Side-chain swaps in a nanobody against a viral A-type inclusion protein

The target is the viral A-type inclusion protein from Phaeodactylibacter sp., possibly a single domain of it: MQTRMLTLSLALMLLAAACSNGGQSSQAEEEKFTTEQQTAQQAAFQKMMAVHDVAMEKIIEMNRLARSLKPYLDSLDDKRQLEEVNLAITRLETADEAMMQWMANSPKLGKLRDTLQHEQIIALLENEEKNIDKIGEEMTSSLENGKAVLANIQEPQKEN

The starting nanobody is: EVQLVESGGGLVQAGGSLRLSCAASGFTVSDAPSYWYRQAPGKEREWVAAINYRGNTFYADSVKGRFTISRDNSKNTVYLQMNSLKPEDTAVYYCNVLDSSRGDKGEKYWGQGTQVTVSS

Predicted starting complex, target first:
Amino acid sequence: MQTRMLTLSLALMLLAAACSNGGQSSQAEEEKFTTEQQTAQQAAFQKMMAVHDVAMEKIIEMNRLARSLKPYLDSLDDKRQLEEVNLAITRLETADEAMMQWMANSPKLGKLRDTLQHEQIIALLENEEKNIDKIGEEMTSSLENGKAVLANIQEPQKEN
Amino acid sequence: EVQLVESGGGLVQAGGSLRLSCAASGFTVSDAPSYWYRQAPGKEREWVAAINYRGNTFYADSVKGRFTISRDNSKNTVYLQMNSLKPEDTAVYYCNVLDSSRGDKGEKYWGQGTQVTVSS
């Protein structure tokens, strides 16, 4: 006979783990998903949000850099430098806005549980994790580019 | 010291309107990205709206077209105008501001929240 059936203490531990799961899953509709499925959904959601939270740490530096670059639009004479500054600002601001748009459309785990099956929820959360990761990569890349542009402007020019 | 004080919540019938205020002290909101979040009992805090340092506004899909975030620099205050309220909007509403002008690393400044209750 199955040794798993004789390990009723494991079933009791699973029930205790289910009781220790706090949060939004205390609704009357929680029985749509098993405890294992709810745990996997929460983990996928938290992983997606961890990527988002790390990327959000760059917002302040991105804003400062864009603000530092903007006065040069009024003070530089060289057409190539002006184009580089304008593009650097545009990349920083576009990445900032992409993060805000992702937040506007980001999944709400409770709503997903109301409308989707388990496999659909996991696939959606994993896809949105990839989308937010791409946004975070552009935030990083725009920062690196903007810093390089600022450094080049602040070095002595050899124009005369 | 940054301080944020939310106000303007209350009890309202479905379809009604409320205007929330978030008065800031200790920094100028004109250069800070500002956010509204809400949290219903037993649920995770969710983002509702943002206004970035340039003044562009962004909204969660659930409130788009009904809510408007704005900023009044002369009063150092961020607002959330809430129209066509639904029972699902019932929550404590928090403003959150990322103050970069004081050298902070994006430290979150939160108020204590203001309760919005929408009855059917």
């Amino acid at each position: 006979m199955q040794t798993r059936m004789l390990t009723l203490s494991l079933a009791l531990m699973l029930l205790a783990a289910a009781c220790s799961n706090g949060g939004q899953s205390s609704q009357a509709e929680e029985e749509k998903f098993t405890t294992e499925q709810q745990t996997a959904q929460q983990a996928a959601f938290q992983k997606m949000m961890a990527v988002h939270d790390v990327a959000m740490e760059k917002i302040i530096e991105m804003n400062r850099l864009a603000r530092s670059l903007k006065p040069y639009l009024d003070s530089l004479d060289d057409k190539r430098q002006l184009e580089e500054v304008n593009l650097a600002i545009t990349r920083l601001e576009t990445a900032d806005e992409a993060m805000m748009q992702w937040m506007a459309n980001s999944p709400k785990l409770g709503k997903l549980r109301d409308t989707l099956q388990h496999e659909q929820i996991i696939a959606l959360l994993e896809n949105e994790e990839k989308n937010i990761d791409k946004i975070g990569e552009e935030m990083t890349s725009s920062l690196e580019n903007g810093k390089a542009v600022l450094a080049n402007i602040q070095e002595p020019q050899k124009e005369n | 010291e940054v301080q944020l004080v939310e106000s303007g919540g209350g009890l309202v019938q479905a379809g009604g309107s409320l205007r929330l205020s978030c008065a800031a002290s200790g920094f100028t909101v004109s250069d800070a990205p500002s956010y509204w979040y809400r949290q219903a009992p037993g649920k995770e805090r969710e983002w509702v709206a943002a206004i970035n340092y340039r003044g562009n506004t962004f909204y969660a899909d659930s409130v788009k077209g009904r809510f408007t975030i704005s900023r009044d620099n002369s009063k150092n205050t961020v607002y959330l105008q809430m129209n066509s309220l639904k029972p699902e909007d019932t929550a404590v509403y928090y403003c959150n501001v990322l103050d970069s002008s004081r050298g902070d690393k994006g430290e979150k400044y939160w108020g204590q929240g203001t309760q919005v209750t929408v009855s059917s």

The site is a mostly helical surface where the target's hydrophobic M56, I60, M100 and M103 lie alongside its basic R64 and R67 and its acidic E93 and E97. The nanobody meets it with all three CDR loops and part of its framework. All structures and binding outcomes here come from a model, and none has been measured.

Residues are numbered sequentially along each chain, without an antibody numbering scheme. Target residues are always marked as such, and all others belong to the nanobody. Each candidate is built on and compared with the parent, the best design up to that point.

1. What happens when D31L/Y53F makes CDR1 and CDR2 more hydrophobic? The result is a large predicted loss. In the parent, the backbone of D31 hydrogen-bonds to target R67, while Y53 rests against target N63, R67 and E93 and hydrogen-bonds to that glutamate. The candidate cannot be placed reliably on the target, so its contacts are unknown. Removing a charge and a hydroxyl may suit this polar patch poorly, but neither swap can be blamed individually.

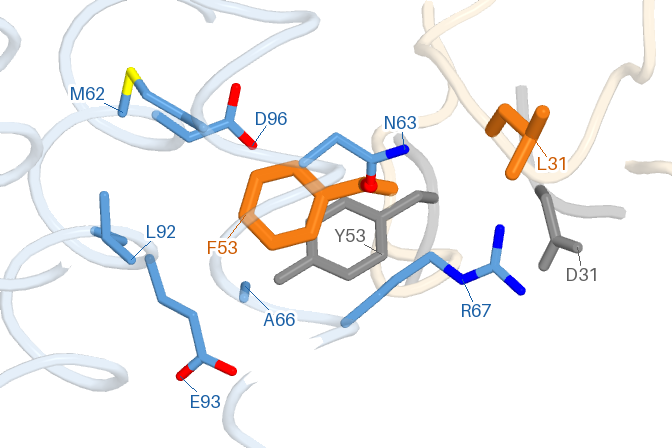
D31L/Y53F is shown near target N63, R67 and E93, with old side chains in gray, new ones in orange and target residues in blue. Dashes in these pictures mark polar contacts in a single prediction; some don't hold up in repeat predictions, and the text doesn't count them.

2. How does Y53T, a small hydroxyl-bearing residue in place of the CDR2 tyrosine, compare with the parent? Predicted affinity decreases. Threonine still touches target N63 but no longer reaches target R67 or E93. The nanobody repositions, gaining a salt bridge from D31 to target R67 and some packing by P33, but losing the backbone hydrogen bonds of D31, D61 and S100. A short side chain probably cannot cover the surface that the ring spans.

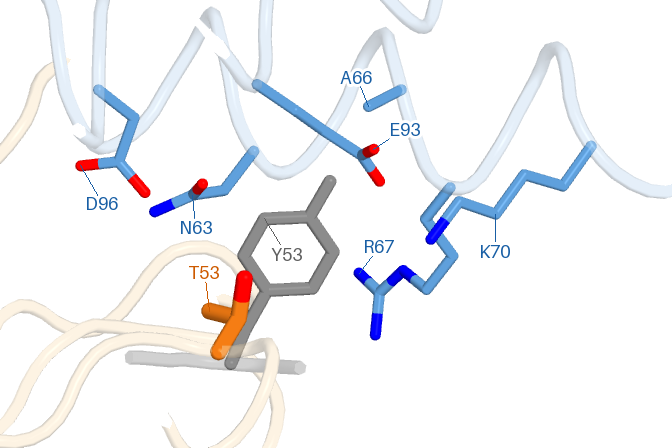
Y53T is shown with target N63, A66, R67 and E93.

3. What does S100H do in CDR3? It underperforms in silico. Serine hydrogen-bonds to target R67 and, through its backbone, to target R64. Histidine makes neither bond and lies against target E57 instead. The binding position moves, adding CDR1 contacts but breaking those of framework E46 and D61 with target K108 and A104. The ring may be too bulky for the place serine occupies beside the arginines.

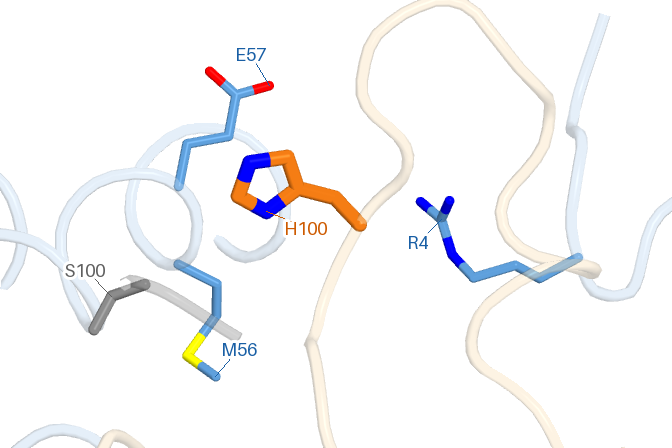
S100H is shown with target M56 and E57, with the old binder laid onto the new pose.

4. How does N56K/S100N, with one swap in CDR2 and one in CDR3, fare? It gives a predicted gain and becomes the parent. Where N56 made a hydrogen bond to target E97, K56 lies along that glutamate and forms a salt bridge. N100 keeps the backbone bond to target R64 but gives up serine's bond to target R67, and the backbone bond of D31 to that arginine also goes. Charge pairing at the acidic patch is a plausible source of the gain, although this candidate cannot separate the two swaps.

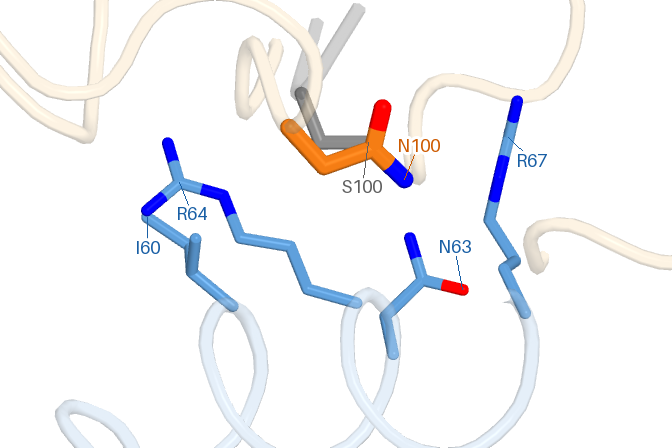
The S100N part of this candidate is shown with target I60, N63, R64 and R67.

5. What follows from reversing a CDR3 charge with K108E? The swap is disfavored by the calculation. The nanobody's K108 only grazes target I60, and the glutamate makes equally faint contact with target Q2 and R4. Elsewhere, framework E44 loses its contact with target F45. These small changes do not explain the loss well.

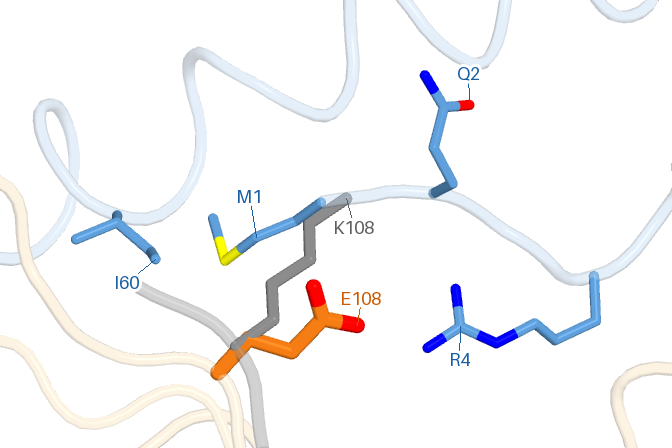
The nanobody's K108E swap is shown with target Q2, R4 and I60.

6. What is the effect of F58P in CDR2? It is predicted to be severely damaging. Phenylalanine covers target E97 and M100, whereas proline contacts only the methionine. As the nanobody resettles, Y35, Y53 and K56 lose their packing against target M100, E93 and E97, respectively, and new contacts from S30, A32 and N52 do not compensate. The broad ring probably supports this whole side of the interface, and proline may also distort the backbone.

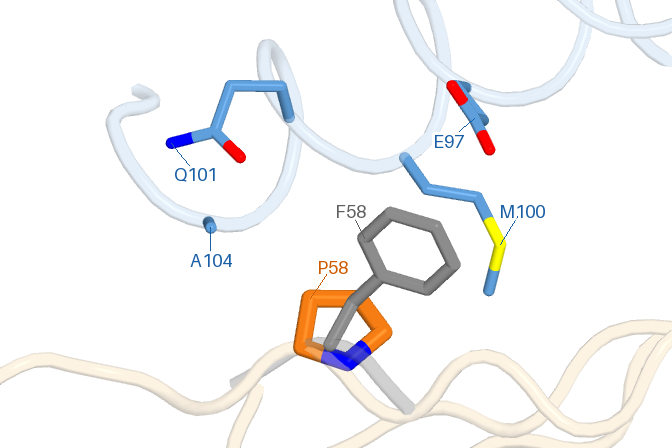
F58P is shown with target E97, M100, Q101 and A104.

7. Where does Y53N/R54K, at the tip of CDR2, leave the design? Predicted affinity falls sharply. Tyrosine's contacts with target N63, A66, R67 and E93 shrink to asparagine's hydrogen bond with target N63. Lysine preserves arginine's salt bridges to target E93 and E97 and avoids its close approach to the like-charged target K70. Framework E44 and E46 also lose contacts. Given the result with Y53T, the missing ring is the likelier cause, but R54K may contribute.

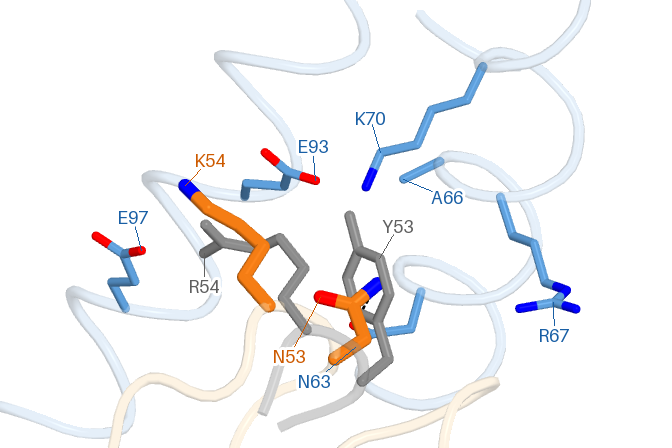
Y53N/R54K is shown with target N63, R67, K70, E93 and E97.

8. How does Y35I, which replaces a CDR1 ring with a branched aliphatic side chain, perform? It outperforms the parent in silico and takes its place. Tyrosine lay against target M56 and M100, while isoleucine just brushes target M103. The nanobody adjusts so that A32 meets target I60, P33 meets target M100, and the backbone of S30 bonds to target R67. Y53 loses its packing and hydrogen bond with target E93. The smaller side chain may let the rest of CDR1 settle onto the hydrophobic surface, which would outweigh its own reduced contact.

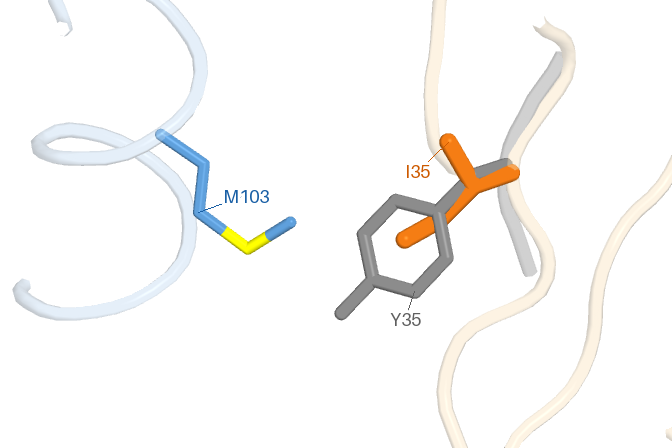
Y35I is shown with target M103, with the old binder laid onto the new pose.

9. What does Y109R, at the end of CDR3, bring? The calculation favors it, and it joins the parent. Neither tyrosine nor arginine has a persistent contact with the target. Elsewhere, I35 now sits firmly against target M103 and the backbone of Y53 bonds to target R67, although D104 comes close to the like-charged target E61. The benefit is presumably indirect, perhaps through the shape or charge of CDR3, and the contacts do not establish its cause.

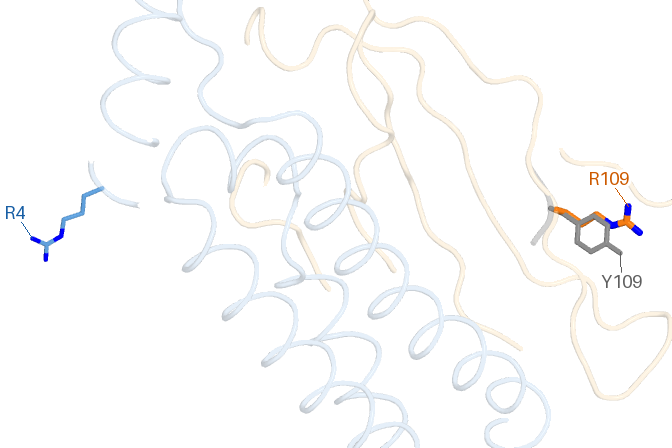
Y109R is shown with target R4.

10. What comes of enlarging a CDR1 side chain with A32Y? The outcome is a predicted loss. Tyrosine keeps alanine's contact with target I60 and adds a hydrogen bond to target R64, while Y53 regains its contacts with target E93. However, S30 loses its backbone bond to target R67, D31 its salt bridge to target R64, and Y53 its contact with target A66. The ring seems to unsettle its neighbors, so a new hydrogen bond need not mean a better fit.

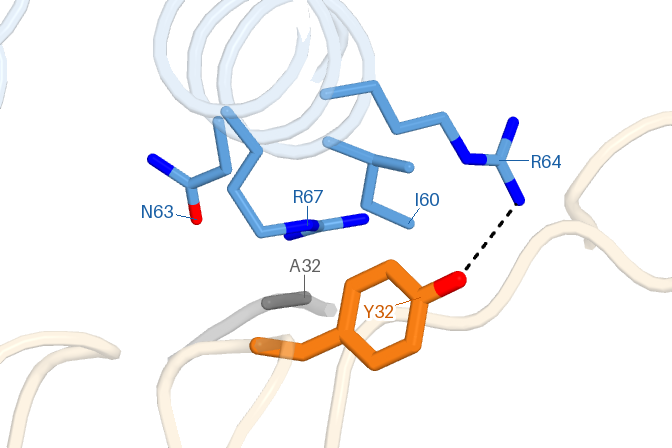
A32Y is shown with target I60, N63, R64 and R67.

11. And what of P33A at the next position? Predicted affinity decreases. Proline nestles against target I59 and M100, whereas alanine only skims those residues and target N63. The same S30, D31 and Y53 contacts disappear as with A32Y, despite new hydrogen bonds from D31 and E44. Proline likely supplies both hydrophobic contact and a rigid backbone that holds CDR1 in place.

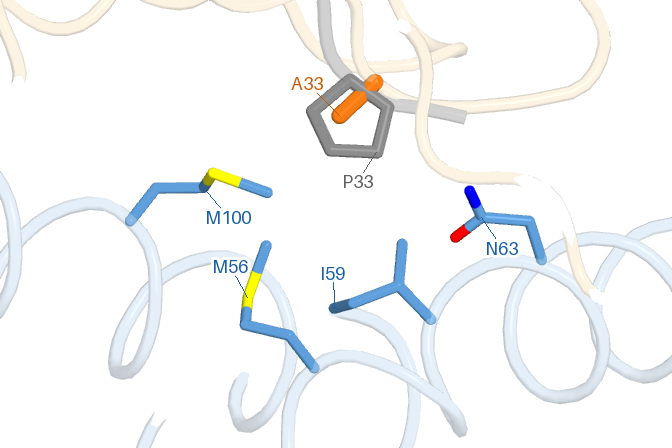
P33A is shown with target M56, I59, N63 and M100.

12. Does restoring the original CDR3 serine with N100S change anything? It is predicted to be tolerated, with no clear difference, and the parent keeps N100. Both side chains touch target I60, and serine adds backbone and side-chain hydrogen bonds to target R64 without evident benefit. Either small polar residue appears to fit. This points to N56K as the main source of the gain in candidate 4, though the background has changed since then.

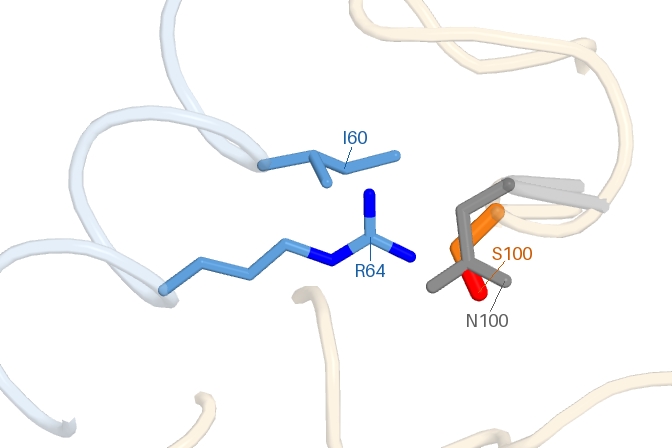
N100S is shown with target I60 and R64.

13. How does K108E behave in the present parent? Predicted affinity is essentially unchanged, and the swap is not retained. The nanobody's K108 now forms a salt bridge with target D53, which glutamate trades for faint contact with target L6 and T7. The salt bridges from D31 to target R64 and from K105 to target E57 also vanish, as does I35's packing against target M103, while E44 and D104 gain hydrogen bonds. The contacts do not explain why this swap is neutral here but costly in candidate 5.

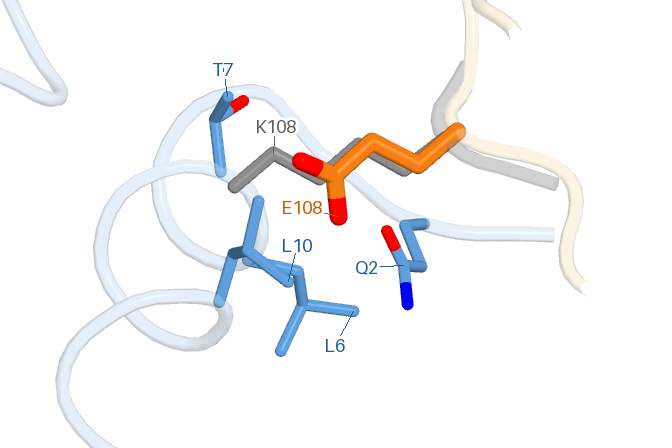
The nanobody's K108E swap is shown with target Q2, L6, T7 and L10, with the old binder laid onto the new pose.

14. What results from placing two larger side chains in CDR2 with A50I/N52H? The pair is strongly disfavored by the calculation. In the parent, A50 has no lasting target contact and N52 hydrogen-bonds to target D96. The candidate docks differently, with I50 against target M100, H52 against target M49, and that hydrogen bond gone. Added bulk may prevent the parent's fit, but the share of each swap is unknown.

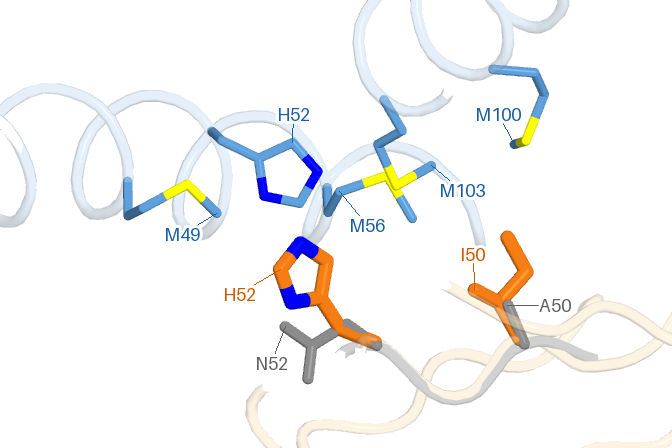
A50I/N52H is shown with target M49, M56, M100 and M103, with the old binder laid onto the new pose.

15. What happens when the two CDR3 swaps are combined as N100S/K108E? The candidate performs about as well as the parent in silico and does not replace it. S100 keeps asparagine's contact with target I60 and adds a backbone bond to target R64. E108 lies against target L6, giving up lysine's salt bridge to target D53. D31 again loses its bridge to target R64, and I35 its packing against target M103, which suggests that these contacts are dispensable or offset by others.

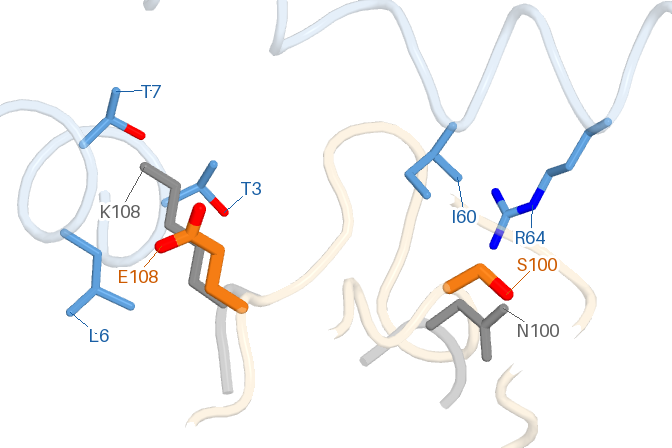
N100S/K108E is shown with target L6, T7, I60 and R64, with the old binder laid onto the new pose.

The best design overall is candidate 9, which carries Y35I/N56K/S100N/Y109R. It shows a large predicted gain over the start, and its interface is modelled with confidence.

Its sequence is: EVQLVESGGGLVQAGGSLRLSCAASGFTVSDAPSIWYRQAPGKEREWVAAINYRGKTFYADSVKGRFTISRDNSKNTVYLQMNSLKPEDTAVYYCNVLDNSRGDKGEKRWGQGTQVTVSS

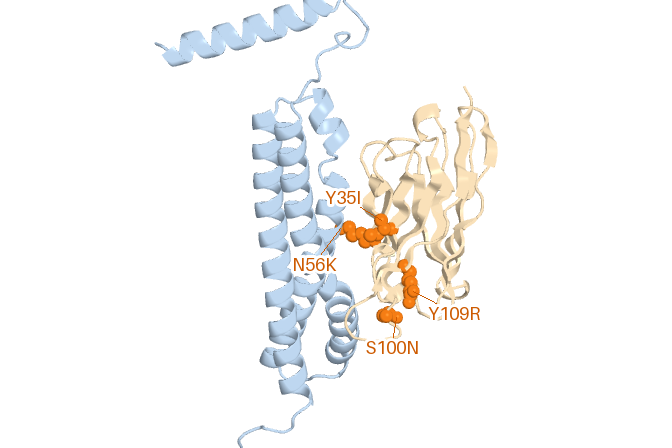
The whole final complex is shown with the target in pale blue, the binder in pale orange and the side chains that differ from the start as orange spheres.

Against this target, the predictions favor an interface carried by CDR1 and CDR2. In CDR2, they favor aromatic rings at 53 and 58, the first spanning target N63, A66, R67 and D96 and the second covering target E97, M100 and Q101. Positive side chains at 54 and 56 complement target E93 and E97, and N52 offers a hydrogen bond to target D96.

Over target I59, I60, M100 and M103, the predictions favor compact hydrophobic residues: alanine at 32, proline at 33 and isoleucine at 35. W47 and L98 extend this packing and D31 pairs with the target's arginines, though none of the three is tested alone. In CDR3, serine and asparagine both suit position 100, arginine is preferred to tyrosine at 109 for unclear reasons, and glutamate at 108 offers no advantage over lysine.

The changes to avoid, by these predictions, are a short side chain at 53, proline at 58, alanine at 33, a ring at 32 or 100, and the paired swaps D31L/Y53F and A50I/N52H.